Substitutions at a nanobody's interface with EthD

The target was the bacterial ethyl tert-butyl ether degradation protein EthD.

Target sequence: MPMTLQVLYPTEGGTSFDYAYYTGKHMEIVTEHMSAHFDSVLVTRGLAGGPDTPPGFHAVATFTFADQAALDACLAAAGPAVGDIPNFYSGQPQMLIGEQIG

Starting nanobody, numbered sequentially rather than by an antibody scheme: QVQLQESGGGLVQAGGSLRLSCAASERISSFDLMGWYRQAPGKEREFVATITSSGATNYADSVKGRFTISRDNAKNTVYLQMNSLKPEDTAVYYCAAWPFGSPRMLDYWGQGTQVTVSS

Co-folded model of the target and the binder:
């Protein structure tokens, strides 16, 4: 059963986000330690939250996995990446584990 | 609210040892990943070591063979045994925890403990 992990970086609370660090060094860390376990990753920059609405998130990353075992292995290897988050984001990230339903 | 409290930091000569402890206010079996990170003045916070709820460990290359992470679920505590310390290990050490199985998987960090290694 295909699984997903989403990491969301809220703007709420006036948080800061360093996009250059994120797309550079952080993604190098993610690739080095986690890419053996996920099938794909898509990272997006928040542009808007609807009509006349600022984005609720600076960025969202979506990782895909073939099954639960791949997700579990990825999370076991995630320490370098999840601990790097304070180097580019001043708030608390939100994470969602999901399963593909569409 | 989960609270993490580090202890065991201090001043030590190069080649010496310290053992850091991280006490959690809730059962550490509920965290899928716990670990240690460090930050030297003027530098970014960096990964040191992590341990999963099943006991799997991961270490930064710079500390492999010198540092050992362990956990004691009965005492709600994660440890970092640091041997053969070098001046380059001088930093504030932070404990962190991630309950990936929670619907709102928020990260938790301690306030940090200072480790100073004199040459």
């Amino acid at each position: 059963m295909p699984m997903t992990l989403q990491v969301l970086y809220p703007t709420e609370g006036g948080t800061s986000f360093d996009y250059a660090y994120y797309t550079g060094k952080h993604m190098e860390i993610v690739t080095e330690h986690m890419s053996a376990h996920f099938d794909s990753v898509l990272v997006t920059r928040g542009l808007a939250g609807g009509p006349d609405t600022p984005p609720g998130f600076h960025a969202v990353a979506t990782f895909t996995f073939a099954d639960q075992a791949a997700l579990d292995a990825c999370l076991a290897a995630a320490g370098p990446a999840v601990g790097d988050i304070p180097n580019f984001y001043s708030g608390q990230p939100q994470m969602l584990i999901g399963e593909q339903i569409g | 609210q989960v609270q993490l409290q580090e202890s065991g930091g201090g001043l030590v000569q190069a080649g010496g040892s310290l053992r850091l402890s991280c006490a959690a206010s809730e059962r550490i079996s509920s965290f899928d990943l716990m670990g240690w990170y460090r930050q030297a003045p003027g530098k970014e916070r960096e990964f040191v070591a992590t341990i999963t709820s099943s006991g799997a460990t991961n270490y930064a290359d710079s500390v492999k063979g010198r540092f050992t992470i362990s956990r004691d679920n009965a005492k709600n505590t994660v440890y970092l045994q640091m041997n053969s310390l070098k001046p380059e290990d001088t930093a504030v050490y932070y404990c962190a925890a991630w309950p990936f199985g929670s619907p709102r998987m928020l990260d938790y960090w301690g306030q940090g403990t200072q480790v100073t290694v004199s040459s």

All structures and changes in binding were predicted by computer, not measured in the lab.

The first candidate, bearing M105I, was predicted to stick to the target about as well as the starting design. In the binder's CDR3 loop, Met105 had rested against target Met95, Leu96 and Ile97. The shorter, branched isoleucine only grazed target Pro93 and Met95, and binder Asp107 lost a hydrogen bond to target Gln92. These losses apparently cost little, and the starting design remained the running best.

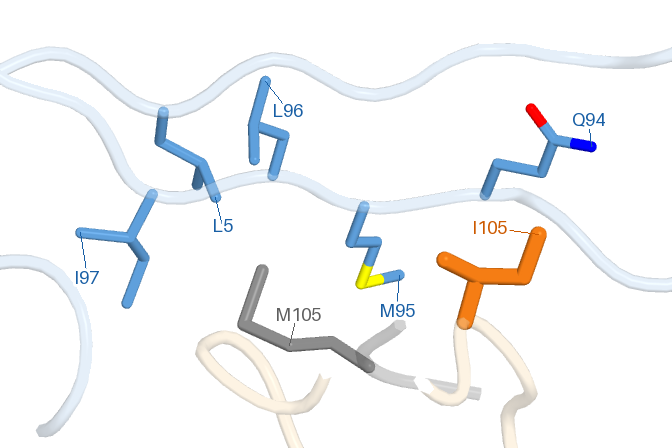
M105I near target Met95, Leu96 and Ile97, with the old side chain in gray, the new one in orange and target residues in blue. Throughout, dashed lines are the polar contacts of just the one model drawn; the text follows the consensus of the predictions, so the two can differ.

Bearing M105F instead, the binder was predicted to bind far less strongly. It could not be placed reliably on the target, so there were no new contacts to compare. A rigid aromatic ring may have been too bulky for a site that accepted methionine and isoleucine.

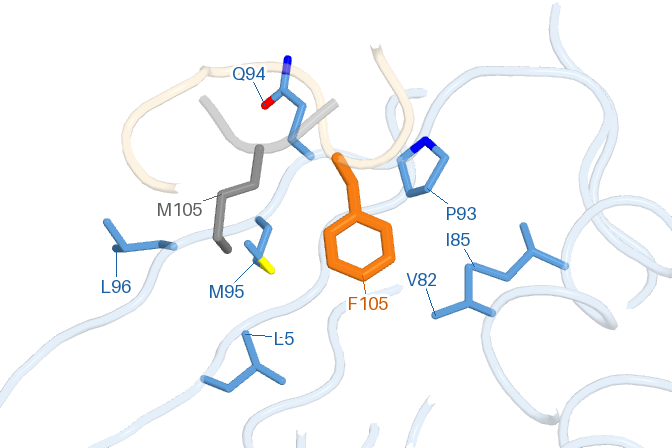
M105F with target Val82, Ile85, Pro93 and Met95.

The predicted effect of A56I, W98F and P99K together was, in a word, better, and by a large margin. In CDR2, Ile56 reached target Ala76, where alanine had made no lasting contact. In CDR3, Phe98 covered target Val82 and Gly83 as tryptophan had, while neither proline nor lysine at 99 engaged the target steadily.

The whole binder also shifted. Its Phe47 left target Gly79 for His33, and its Thr50 met Gly79 as Tyr37 stopped leaning there. Binder Glu44 lost a salt bridge to target Lys25, and binder Asp61 approached the like-charged target Glu32. A better overall fit may have outweighed these electrostatic costs, but no single substitution could be credited. All three entered the running best.

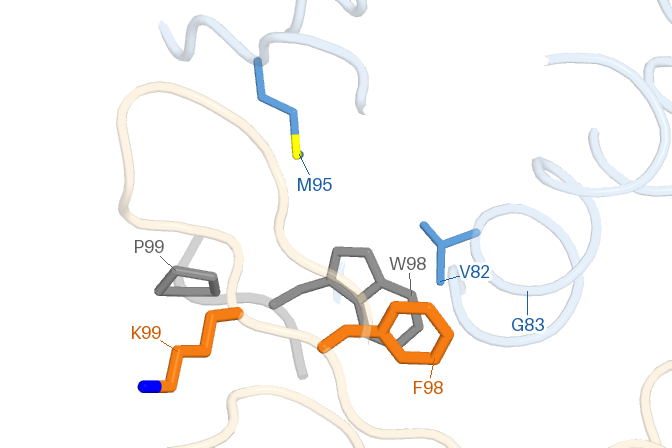
W98F and P99K with target Val82, Gly83 and Met95.

Next came P103G, and predicted affinity improved. Pro103 in CDR3 had only brushed target Gln94, whereas glycine formed a backbone-to-backbone hydrogen bond with target Met95. Glycine has the amide hydrogen and flexibility that proline lacks, which probably let the loop settle against this target strand. Binder Met105 also reached target Val7, although binder Arg104 gave up packing against target Pro10 and Gln92. The substitution was carried forward.

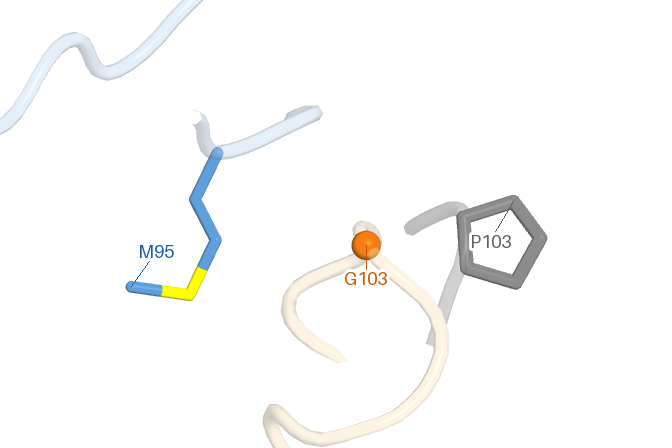
P103G beside target Met95.

The binder bearing N58Y was expected to hold the target about as well as the running best. Asn58 in CDR2 had skimmed target His33, Ala77 and Pro80; tyrosine lay against them and hydrogen-bonded to His33. Elsewhere, contacts around target Gly79 were reshuffled, binder Phe47 left His33, and binder Arg45 lost its backbone hydrogen bond to target Asn87. Gains and losses seemed to cancel, and the substitution was not kept.

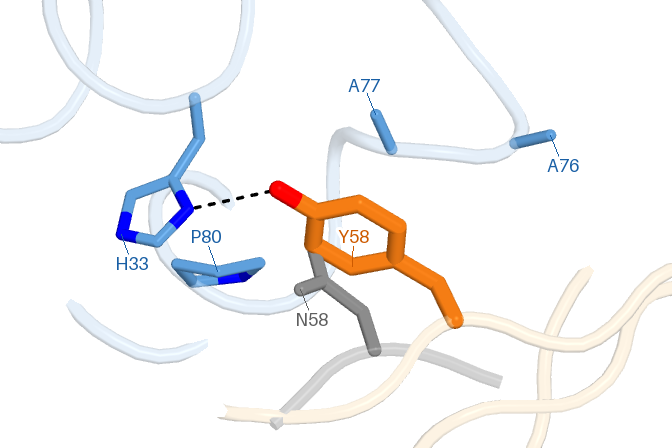
N58Y with target His33, Ala76, Ala77 and Pro80.

With T50H and G103Y, the binder was modelled as binding less strongly. Thr50 in CDR2 had touched target Gly79; histidine added contact with Ala77 and hydrogen bonds to the backbone of Ala76 and Gly79. Binder Tyr103 traded the backbone bond with target Met95 for packing and a hydrogen bond at Gln94, and binder Met105 left target Val7. Losing the backbone pairing may have outweighed the additions, though neither substitution was tested alone.

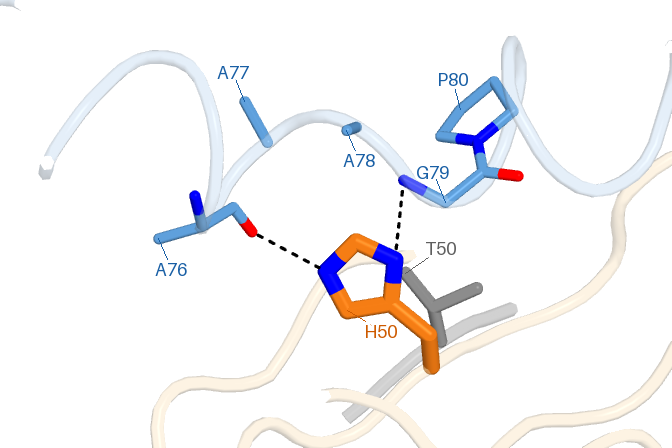
T50H beside the target stretch from Ala76 to Pro80.

In a word, the prediction for T52I was neutral. Both threonine and isoleucine at this CDR2 position sat against target Ala76, so the more hydrophobic side chain found no new partner, while binder Met105 lost touch with target Val7. The running best kept Thr52.

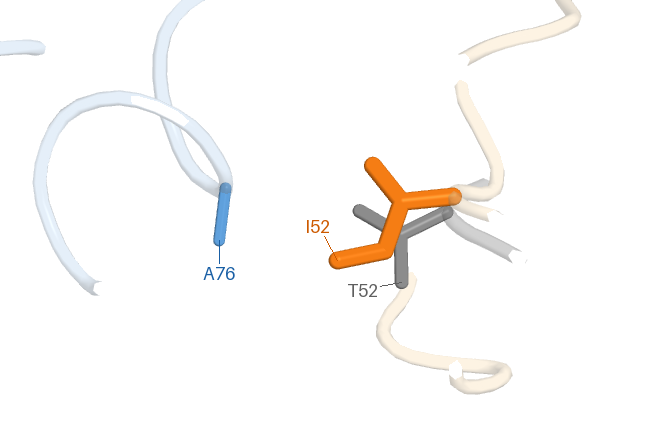
T52I beside target Ala76.

The next candidate combined F98W, G103S and R104S, and computed affinity fell sharply. Trp98 covered target Val82 and Gly83 just as phenylalanine had. Ser103, however, lost the backbone bond to target Met95, and Ser104 made only glancing contacts where arginine had bonded to the backbone of target Gln92 and lain along Gln94. Binder Trp109 also left target Pro86. A loosened hold of CDR3 on the target strand was a plausible cause.

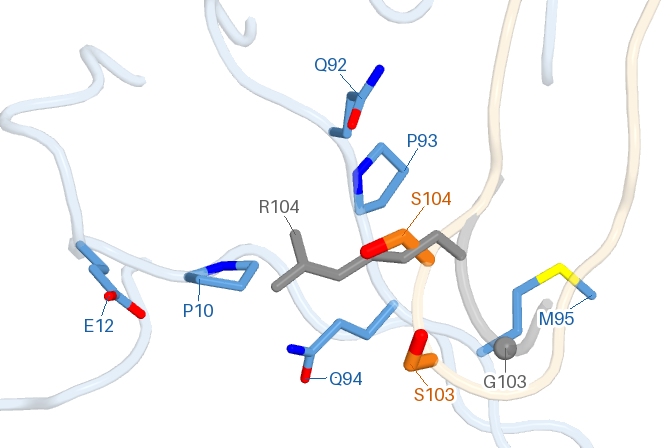
R104S and G103S with target Gln92, Pro93, Gln94 and Met95.

The binder bearing N58Y, F98W and R104P was predicted to stick less well than the running best. Tyr58 again hydrogen-bonded to target His33, but Trp98 held target Val82 without Gly83, and Pro104 rested on target Gln92 without arginine's hydrogen bond. In the binder's framework, Glu44 left target Tyr21 and Arg45 lost its bond to target Asn87. The losses were too scattered to assign to one substitution.

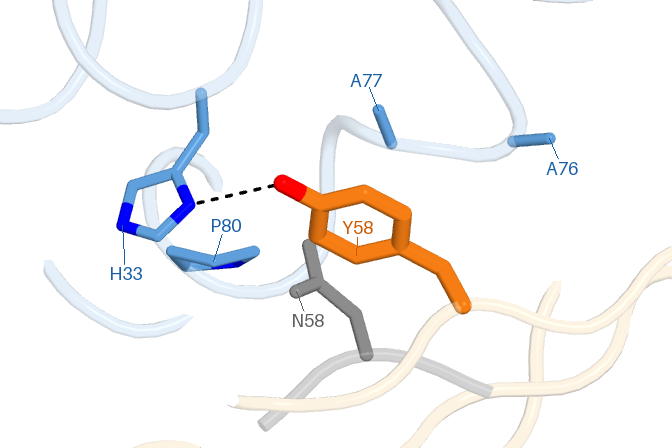
N58Y among target His33, Ala76, Ala77 and Pro80.

Bearing L33K, the binder was predicted to bind much more weakly. Its Leu33, in CDR1, had lain against Gly79 in a target helix, and with lysine no dependable arrangement of the complex emerged. Burying a charge against this largely nonpolar surface would be costly, which could explain the result.

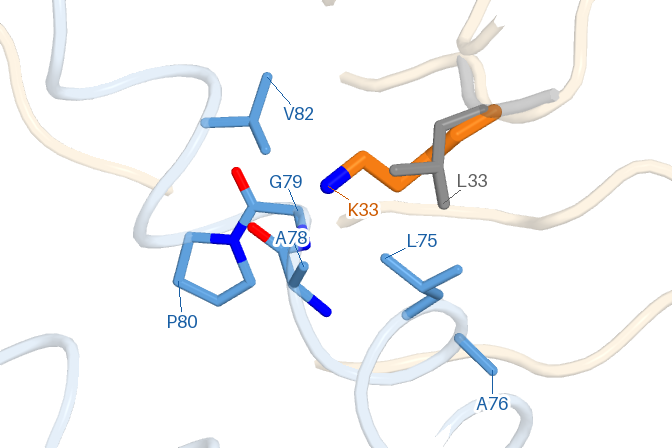
L33K laid onto the earlier design's pose, with target Leu75, Ala76, Gly79 and Val82.

The computed verdict on D107I was worse, and markedly so. Asp107 in CDR3 had hydrogen-bonded to target Gln92. Isoleucine bonded to Gln92 through its backbone and gained contact with target Val82. The polar side chain may have been worth more than the added hydrophobic contact, but the contacts did not explain so large a drop.

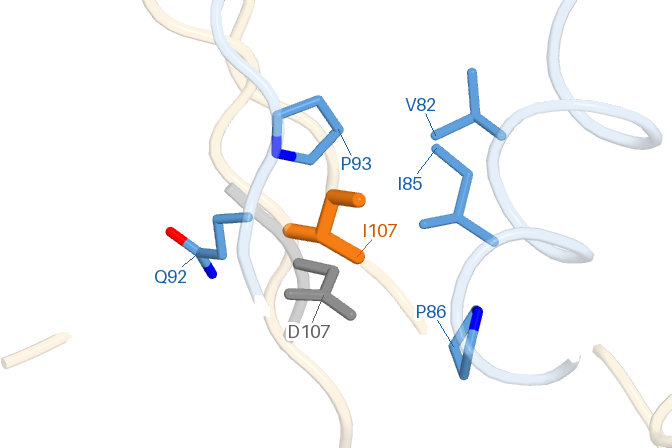
D107I with target Val82, Ile85, Pro86 and Gln92.

For M105A, predicted affinity worsened. In the running best, Met105 nestled among target Val7, Val82, Pro93 and Met95, and its backbone paired with that of Pro93. Alanine lost all of this and touched only target Gln92, suggesting that a methyl group was too small to anchor the loop in this hydrophobic patch.

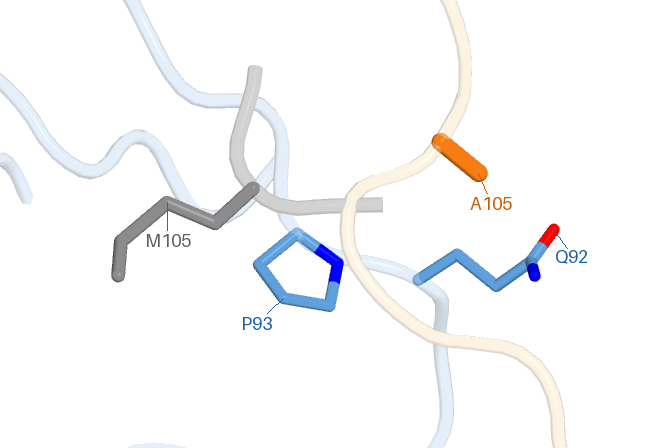
M105A with the old binder laid onto the new pose, beside target Gln92 and Pro93.

The binder bearing F100A was expected to stick less well than the running best. The ring of Phe100 in CDR3 had spanned target Val82 and Met95, whereas alanine scarcely reached Met95. Binder Ile56 and Asn58 gained contacts with target Ala76, but these apparently could not replace the lost nonpolar surface.

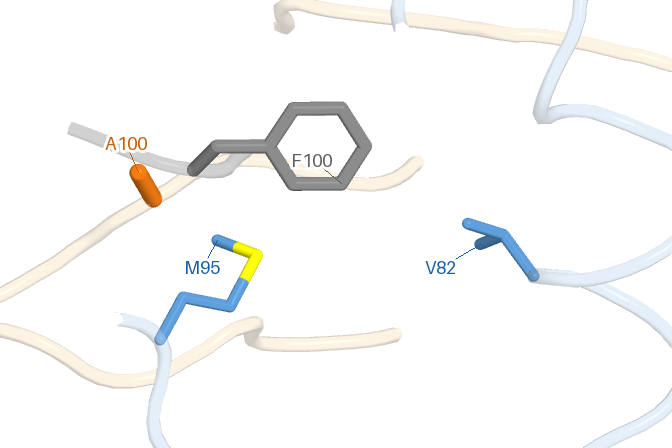
F100A with target Val82 and Met95.

Carrying G103R, the binder was computed to bind less strongly. Arginine gave up the backbone bond to target Met95 and merely brushed Gln94, while binder Met105 slipped off target Val7. As a lone substitution, this supported the idea that position 103 contributed through backbone geometry more than through side-chain reach.

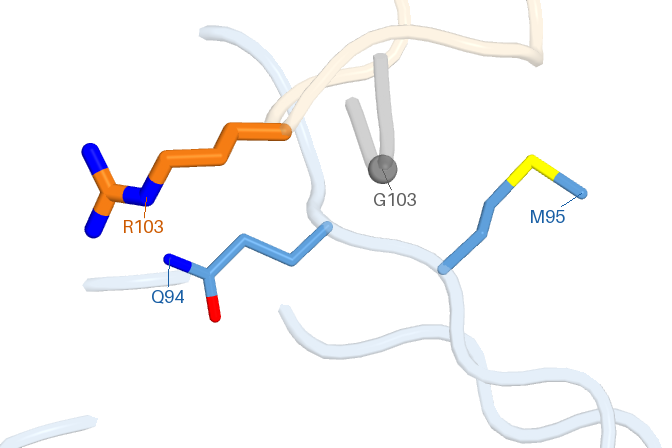
G103R with target Gln94 and Met95.

Summed up briefly, the prediction for G101S, G103P and R104P was far worse. Binder position 101 made no lasting contact before or after. Pro103 came away from the target, losing the Met95 bond, and Pro104 stayed against target Gln94 but lost the bond to Gln92. Adjacent prolines probably left CDR3 too constrained to follow the target strand.

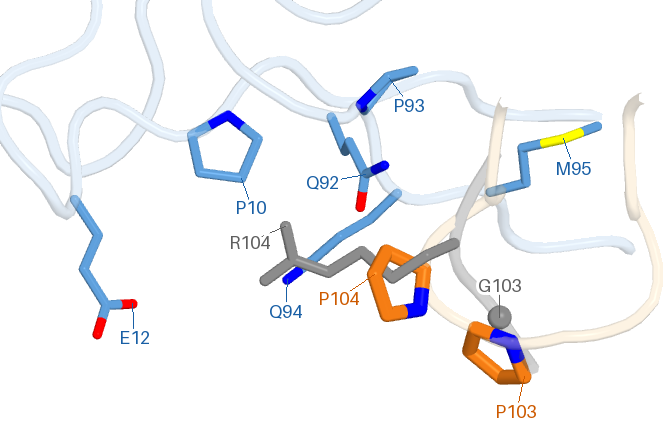
R104P and G103P with target Gln92, Pro93, Gln94 and Met95.

Then came Y59I with M105I, and predicted affinity improved. Position 59 in CDR2 had no stable target contact with either side chain. Ile105 kept methionine's contacts with target Val82 and Pro93, including the backbone bond, and exchanged Val7 and Met95 for Ile85. M105I had been neutral in the starting design, so the shifted pose and altered loop may have suited a branched side chain better, although an indirect effect of Y59I could not be excluded. Both substitutions joined the running best.

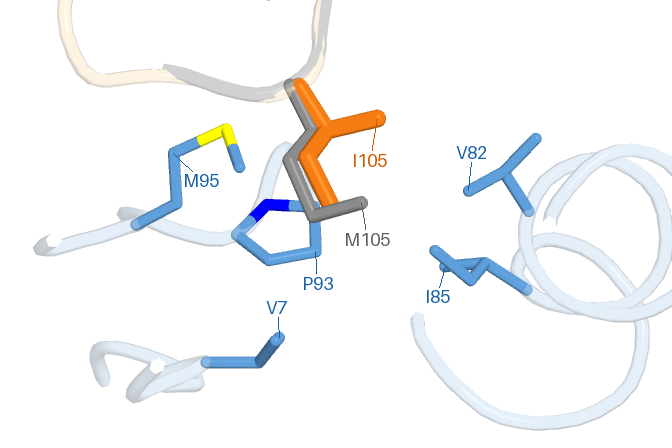
M105I with target Val7, Val82, Ile85, Pro93 and Met95.

The binder bearing L33M and G103I was predicted to hold the target less well than this new running best. Met33 settled on target Ala76 and Gly79, which leucine now touched only lightly, and Ile103 preserved the backbone bond to target Met95. Binder Ile105, however, lost contact with target Val82. The Met95 bond was thus possible without glycine but did not ensure a good outcome, and the responsible substitution remained unclear.

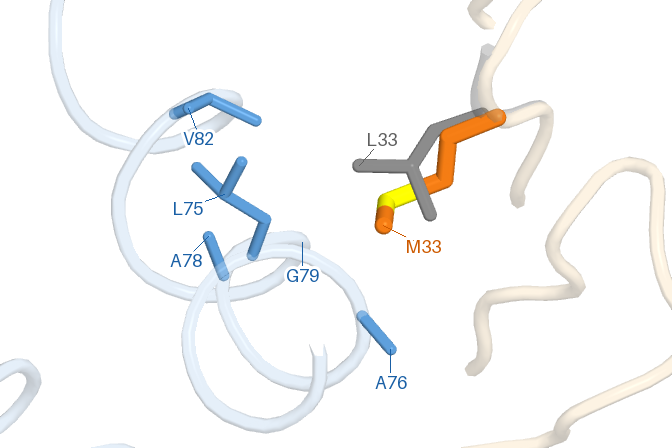
L33M with target Leu75, Ala76, Gly79 and Val82.

With R104K and L106N, the binder's modelled binding strength was about unchanged. Lys104 lost arginine's bond to the backbone of target Gln92 and only skirted the stretch from Gln92 to Met95. Binder position 106 hardly met Gln92 as either leucine or asparagine. Arginine's hydrogen bond therefore seemed dispensable here. Neither substitution was kept.

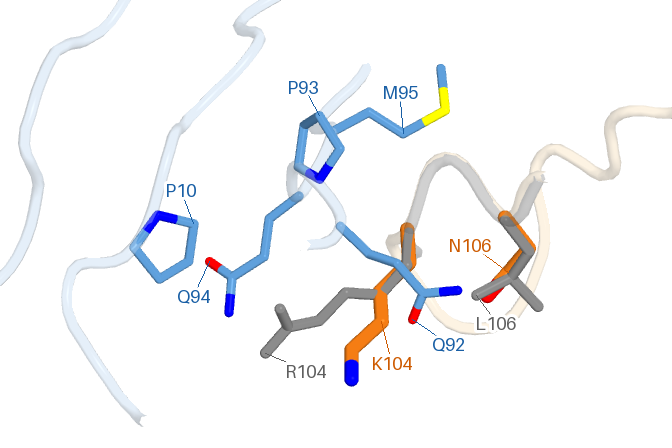
R104K and L106N with target Gln92, Pro93, Gln94 and Met95.

In a word, the predicted result of T52P, R104P and D107F was worse. Pro52 stayed against target Ala76, and Pro104 replaced arginine's hydrogen bond and Gln94 contact with packing against target Gln92. Phe107 reached target Val82, Ile85 and Pro93, whereas aspartate had by now only grazed Pro86 and Gln92. Binder Ile105 lost Val82, so the ring may have competed for the same patch, though its effect was not isolated.

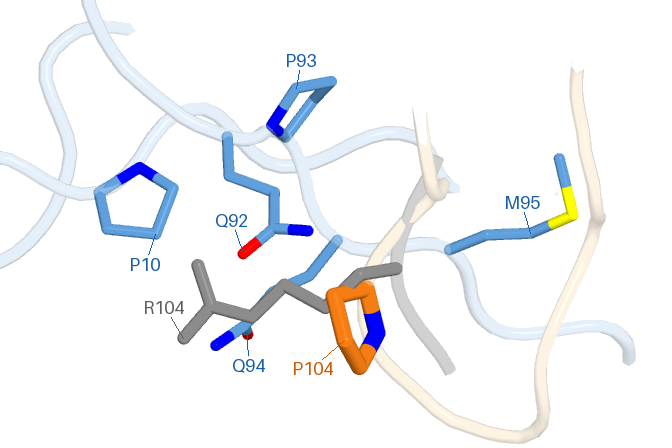
R104P with target Pro10, Gln92, Pro93 and Gln94.

The best design overall was the candidate that added Y59I and M105I to A56I, W98F, P99K and P103G. It was predicted to bind far better than the starting nanobody, and its interface was modelled with confidence.

Its sequence: QVQLQESGGGLVQAGGSLRLSCAASERISSFDLMGWYRQAPGKEREFVATITSSGITNIADSVKGRFTISRDNAKNTVYLQMNSLKPEDTAVYYCAAFKFGSGRILDYWGQGTQVTVSS

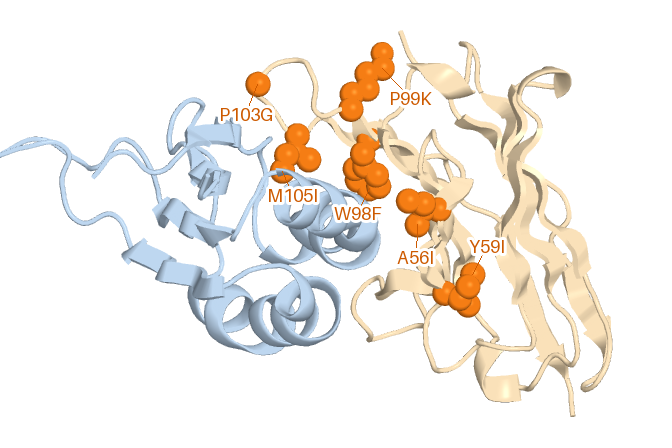
The whole final complex, with the target in pale blue, the binder in pale orange and the side chains that differ from the start as orange spheres.

The predictions favored a binder whose CDR3 covered the target's hydrophobic patch and paired with the neighboring backbone. Binder Phe98 lay over target Val82 and Gly83, Phe100 bridged target Val82 and Met95, and Ile105 fitted against target Val82, Ile85 and Pro93. Position 100 did better with an aromatic ring than with alanine, and position 105 with a medium-sized hydrophobic side chain. Backbone hydrogen bonds joined binder 103 to target Met95 and binder 105 to target Pro93, with glycine the preferred residue at 103. Long, basic arginine or lysine suited position 104.

The rest of the modelled interface lay mainly on the target's helices. Binder Leu33, Thr50 and Thr52 offered uncharged side chains around target Ala76 and Gly79. The framework aromatics Tyr37, Phe47 and Trp109 covered target His33, Pro80, Gly83 and Pro86, while binder Glu44 and Arg45 met target Asn87, though none of these framework positions was varied.

The predictions disfavored lysine at binder position 33, alanine at 100 or 105, and phenylalanine at 105 in the starting design. Every candidate that replaced Gly103, put proline at 104 or made Asp107 hydrophobic also fared worse, although many carried other substitutions. Extra contacts at binder positions 50, 58 and 107 brought no predicted gain, so a new contact was best judged alongside whatever it displaced.